# An antibody Fv against a bacterial DUF2274 protein

The starting design was an antibody Fv that sat against a bacterial DUF2274 domain-containing protein, reaching it with both VH and VL.

Target sequence: MDVDETRPGEFRVTVSEGKSRSTHTVTVDPAYARRLGGDAVDAAALVRRSFEFLLEREPKESILGTFALPVIGRYFPEYEREIARRLGG

Starting design: VH: EVQLLESGGGLVQPGGSLRLSCAASGFTFSKYAMNWVRQAPGKGLEWVSSIFRSGDDTYYADSLKGRFTISRDNSKNTLYLQMNSLRAEDTAVYYCARSRFFYLDIWGQGTLVTVSS VL: QSVLTQPPSASGTPGQRVTISCTGTSSINLGGVDVSWYQQLPGTAPKLLIYGENPSPSGVPNRFSGSKSGTSASLAISGLRSEDFADYYCGTIDLTLFTHVFGGGTRLEIK

All structures and changes in binding described here came from computation, not from laboratory measurement. Binder residues carry a VH or VL label, and numbering runs sequentially along each chain rather than following an antibody scheme.

At the centre of the interface, VH Phe101 of CDR-H3 lay among target Leu54, Glu58, Ser62, Ile63, Leu64, Tyr75 and Phe76. On one side, VH Arg100 formed a salt bridge with target Glu58, while VH Phe102, VL Asp34 and VL Leu95 gathered around target Leu64. On the other, target Arg74 met VH Phe52, VH Asp57, VH Tyr59 and VL Phe98, and VH Arg53 paired with target Glu78.

## Around target Leu64 and Arg74

VL Asp34→Leu, in CDR-L1, was predicted to impair binding severely. The aspartate had rested against target Leu64 and hydrogen-bonded to the backbone of target Gly65. Leucine has no side-chain group that can make that bond, a plausible reason for the loss, although the mutant could not be placed reliably on the target. The starting design remained the incumbent, meaning the best design so far and the parent of the next mutant.

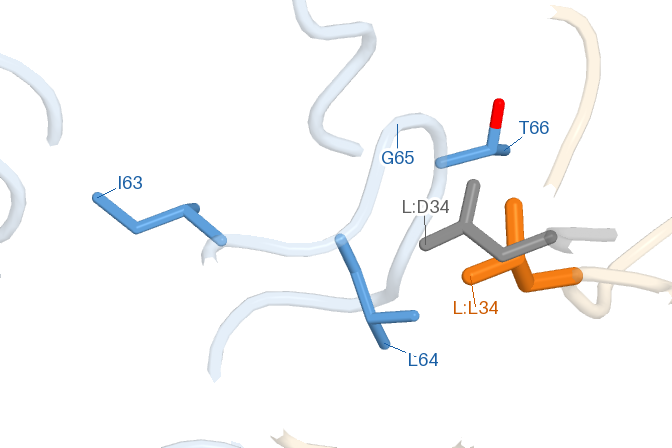
VL Asp34→Leu beside target Ile63 through Thr66, with the old side chain in gray, the new one in orange and target residues in blue. Here and below, any dashes link polar atoms that lie close in one sampled model; the discussion ignores those that don't recur across predictions.

The framework mutation VL Tyr51→Asn left predicted binding essentially unchanged. Tyrosine had leaned on target Glu61, whereas the shorter asparagine only grazed it, which suggested that this contact contributed little. With nothing gained, the incumbent kept its tyrosine.

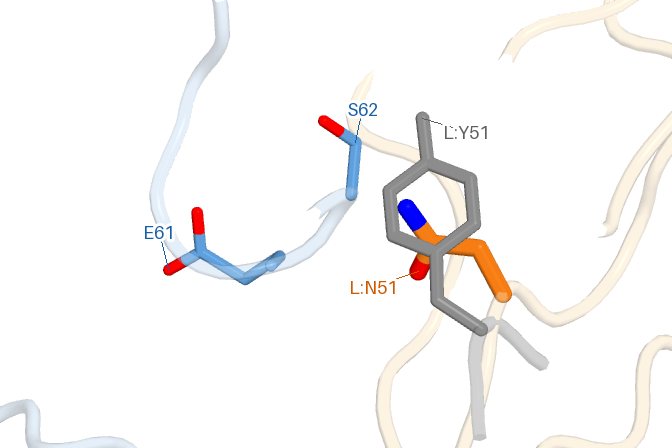
VL Tyr51→Asn next to target Glu61 and Ser62.

In CDR-H2, VH Phe52→Val was predicted to impair binding greatly and was dropped. The phenyl ring had lain against the helical target residues Arg74 and Tyr75, and with valine no dependable pose emerged. A short, branched side chain probably could not supply the reach and flat surface that suit an arginine and a tyrosine.

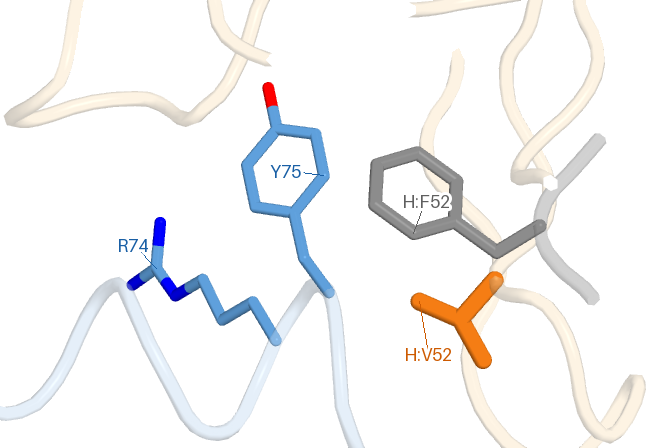
VH Phe52→Val with target Arg74 and Tyr75.

VH Phe101→Leu, in CDR-H3, was predicted to impair binding, so the incumbent stood. Phenylalanine had occupied the largely hydrophobic site that included target Leu54, Ile63, Leu64, Tyr75 and Phe76. The mutant's placement was uncertain, but leucine, though also hydrophobic, may have been too small to span that site.

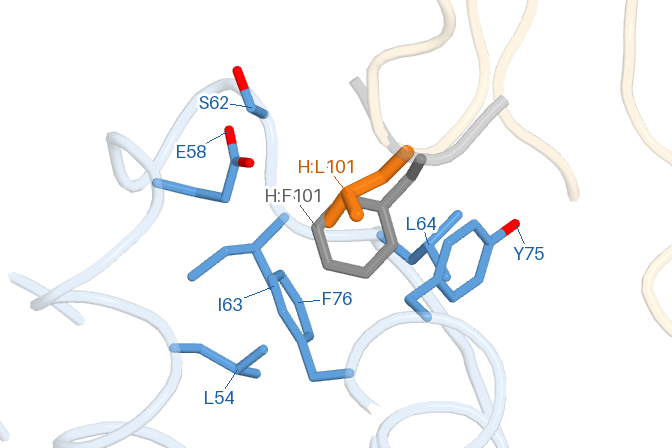
VH Phe101→Leu among target Leu54, Glu58, Ser62, Ile63, Leu64, Tyr75 and Phe76.

Together, VH Tyr59→Arg in CDR-H2 and VL Gly32→Tyr in CDR-L1 were predicted to impair binding sharply, and neither was kept. VH Tyr59 had hydrogen-bonded to target Arg74, while VL Gly32 had only brushed target Thr66. The double mutant gave no trustworthy complex. Repulsion between the two arginines and crowding by the new tyrosine were both possible, and their effects could not be separated.

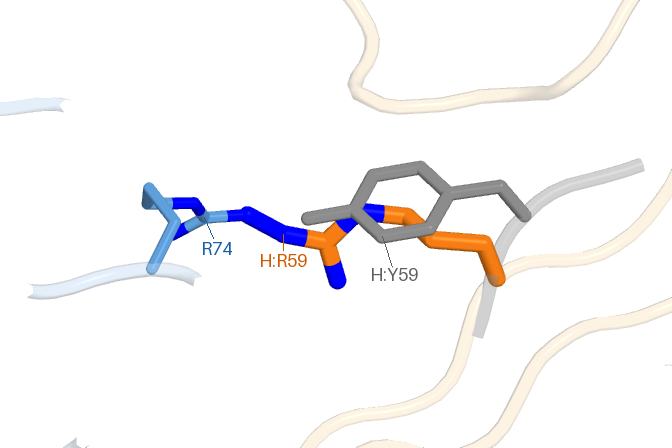
VH Tyr59→Arg beside target Arg74.

With VL Asp34→Ile, binding was predicted to be severely impaired, and the aspartate stayed. This mutant had no well-defined position on the target. Two hydrophobic replacements had now fared alike despite the nearby target Leu64, suggesting that the hydrogen bond to the target Gly65 backbone mattered more than added nonpolar surface.

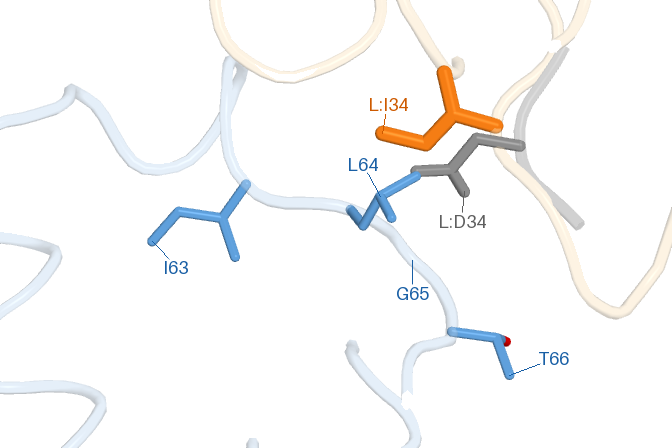
VL Asp34→Ile alongside target Ile63, Leu64, Gly65 and Thr66.

## The VL loops and their VH neighbours

VL Val33→Arg, in CDR-L1, was predicted to improve binding, and this mutant became the incumbent. Neither valine nor arginine touched the target consistently, so direct contacts did not explain the gain. An indirect effect on the loop that carried VL Asp34 was one possibility.

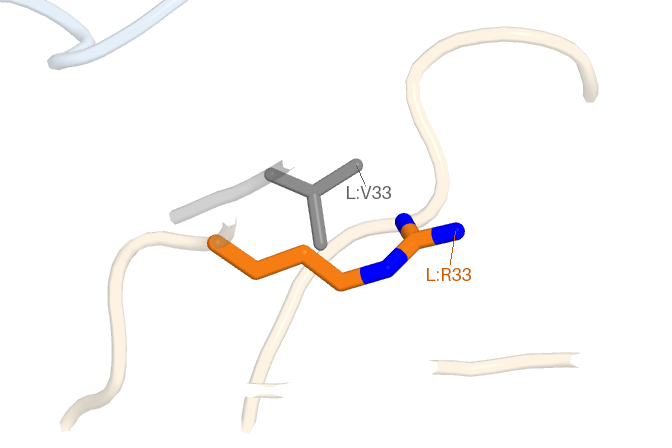
VL Val33→Arg, with no target residue near enough to be drawn.

VL Phe98→Asp, in CDR-L3, was predicted to impair binding heavily and was discarded. In the incumbent, the ring had lain against target Val71 and Arg74. Aspartate formed a salt bridge with that arginine instead, but VH Asp57 lost its own salt bridge to it and VH Tyr59 lost its hydrogen bond. A hydrogen bond from VH Tyr103 to target Ser62 also disappeared. The new charge seemed to compete for an arginine that already had good partners.

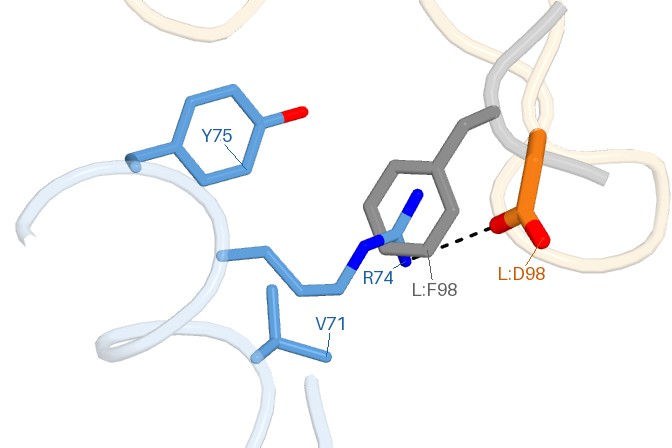
VL Phe98→Asp near target Val71, Arg74 and Tyr75.

A mutant combining VH Phe52→Leu with VL Leu95→Phe in CDR-L3 was predicted to impair binding. At VH position 52, leucine still reached target Arg74 but no longer met Tyr75. At VL position 95, contact with target Leu64 gave way to contact with Thr66. Either loss of hydrophobic packing could have been responsible, and both mutations were left behind.

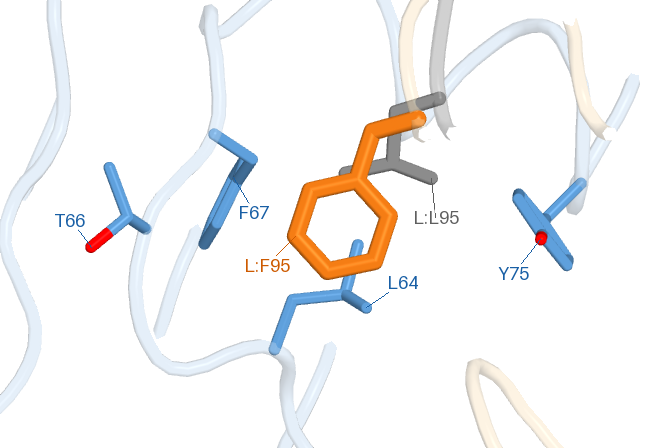
VL Leu95→Phe with target Leu64, Thr66, Phe67 and Tyr75.

Pairing VH Phe102→Tyr in CDR-H3 with VL Gly32→Asp was predicted to improve binding, and both joined VL Arg33 in the incumbent. Tyrosine preserved the ring's contacts with target Ser62 and Leu64 and added a hydrogen bond to the backbone of target Glu61. The aspartate lightly touched target Thr66, where glycine had made no lasting contact, and VH Phe101 picked up a contact with target Ser62. Adding a hydroxyl without giving up packing was an attractive explanation, but neither mutation was tested alone.

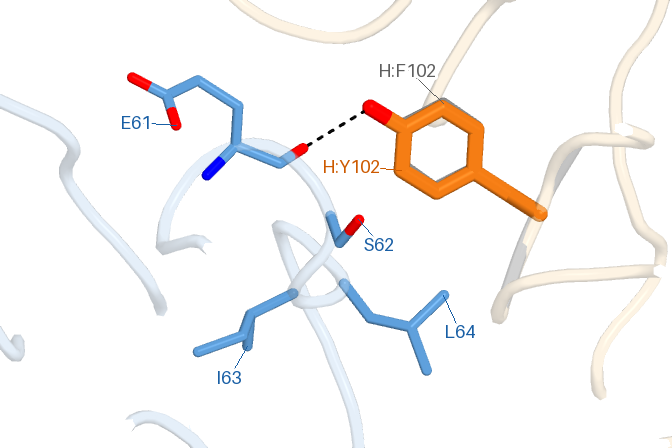
VH Phe102→Tyr beside target Glu61, Ser62, Ile63 and Leu64.

For VH Phe52→Met, the prediction was greatly impaired binding, and the incumbent was unchanged. Where phenylalanine had covered target Arg74 and Tyr75, methionine held no stable contact with the target. A flexible hydrophobic chain was apparently a poor substitute for a rigid ring.

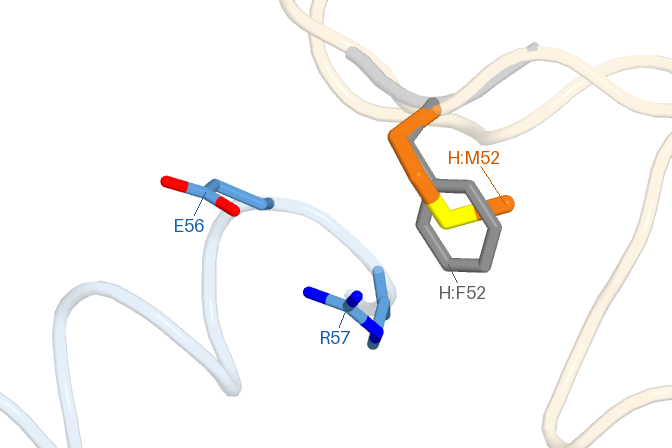
VH Phe52→Met, with the old binder laid onto the new pose and target Glu56 and Arg57 drawn.

VL Phe98→Leu was predicted to impair binding and was not carried forward. Leucine stayed against target Arg74 but exchanged the contact with Val71 for one with Tyr75. The penalty was milder than with aspartate, suggesting that a nonpolar side chain did part of the job and an aromatic ring did it better.

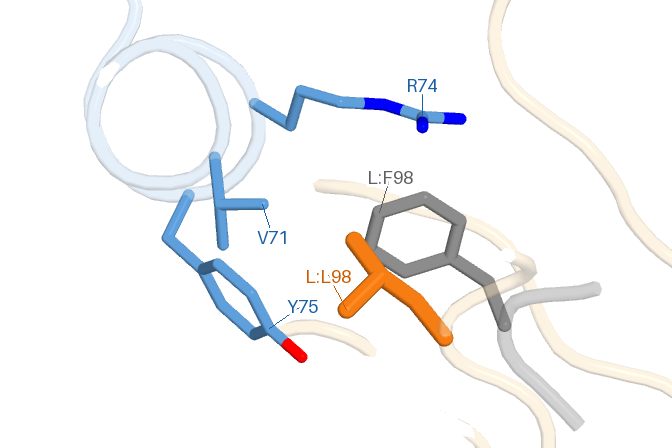
VL Phe98→Leu next to target Val71, Arg74 and Tyr75.

## Around target Glu58 and Tyr75

VH Arg100→Asp in CDR-H3, made together with VL Leu95→Tyr, was predicted to impair binding severely, and the pair was set aside. The arginine had formed a salt bridge with target Glu58, and the leucine had nestled against target Leu64 and Phe67. No reliable pose was obtained for the mutant. Reversing the charge would be expected to repel the glutamate, though the bulkier tyrosine might also have fitted poorly.

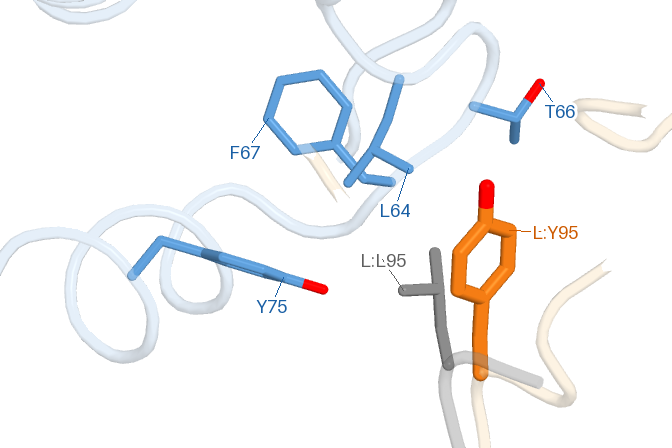
VL Leu95→Tyr near target Leu64, Thr66, Phe67 and Tyr75, with the mutant laid onto the earlier design's pose.

In CDR-H1, VH Ala33→Pro was predicted to improve binding and was taken into the incumbent. Alanine had made no persistent contact, whereas proline sat against target Tyr75, a residue also engaged by VH Phe52 and VH Phe101. Proline rings often pack well against aromatic side chains, and the restricted backbone may also have steadied the loop.

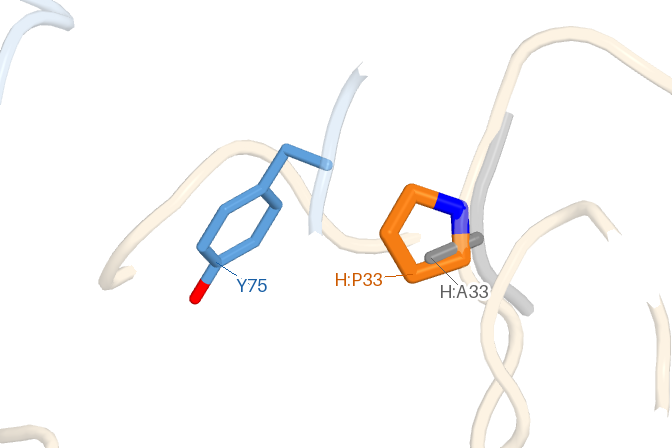
VH Ala33→Pro beside target Tyr75.

The combination of VH Phe52→Met and VH Arg100→Lys was predicted to impair binding strongly, leaving the incumbent in place. The mutations replaced both the ring on target Arg74 and Tyr75 and the arginine paired with target Glu58, and the resulting complex was too uncertain to interpret. Methionine alone had already been very damaging, so this mutant said little about whether lysine could maintain the salt bridge.

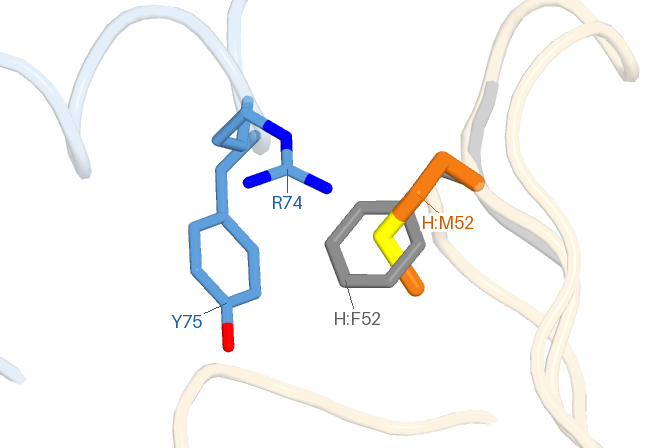
VH Phe52→Met near target Arg74 and Tyr75, with the mutant laid onto the earlier design's pose.

## The interface as a whole

The best design carried VH Ala33→Pro, VH Phe102→Tyr, VL Gly32→Asp and VL Val33→Arg. It was predicted to bind far better than the starting design, and its interface was modelled with confidence.

Final design: VH: EVQLLESGGGLVQPGGSLRLSCAASGFTFSKYPMNWVRQAPGKGLEWVSSIFRSGDDTYYADSLKGRFTISRDNSKNTLYLQMNSLRAEDTAVYYCARSRFYYLDIWGQGTLVTVSS VL: QSVLTQPPSASGTPGQRVTISCTGTSSINLGDRDVSWYQQLPGTAPKLLIYGENPSPSGVPNRFSGSKSGTSASLAISGLRSEDFADYYCGTIDLTLFTHVFGGGTRLEIK

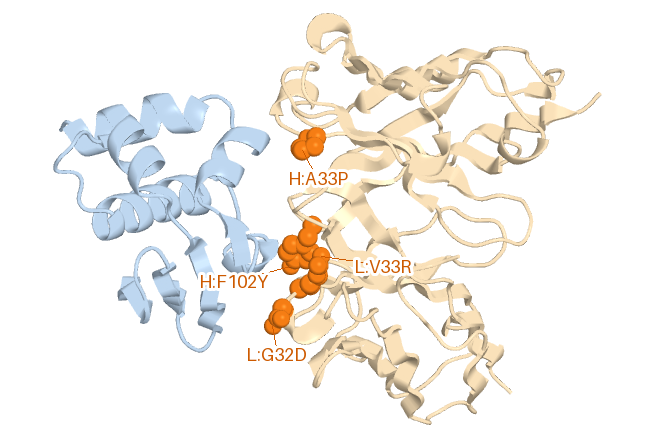
The whole final complex, with the target in pale blue, the binder in pale orange and side chains that differ from the start as orange spheres.

The predictions favored a binder with aromatic rings at three places: VH Phe101 in the central hydrophobic site, VH Phe52 on target Arg74 and Tyr75, and VL Phe98 on target Val71 and Arg74. They also favored aspartate at VL position 34, within hydrogen-bonding reach of the target Gly65 backbone, and proline at VH position 33 against target Tyr75. VL Arg33 helped without a steady contact of its own, while VH Tyr102 and VL Asp32 were supported only as a pair.

Around these positions, the favored design matched the target's charges. VH Arg100 faced target Glu58, VH Arg53 faced target Glu78, and VH Asp57 held target Arg74 with help from VH Tyr59. It also kept VL Leu95 against target Leu64 and Phe67. None of these residues was mutated alone, so their individual importance remained uncertain.

The predictions disfavored swapping the three rings for aliphatic side chains, making VL position 34 hydrophobic, or placing a competing acid beside target Arg74. They rewarded mutations that left the central contacts intact and built around them.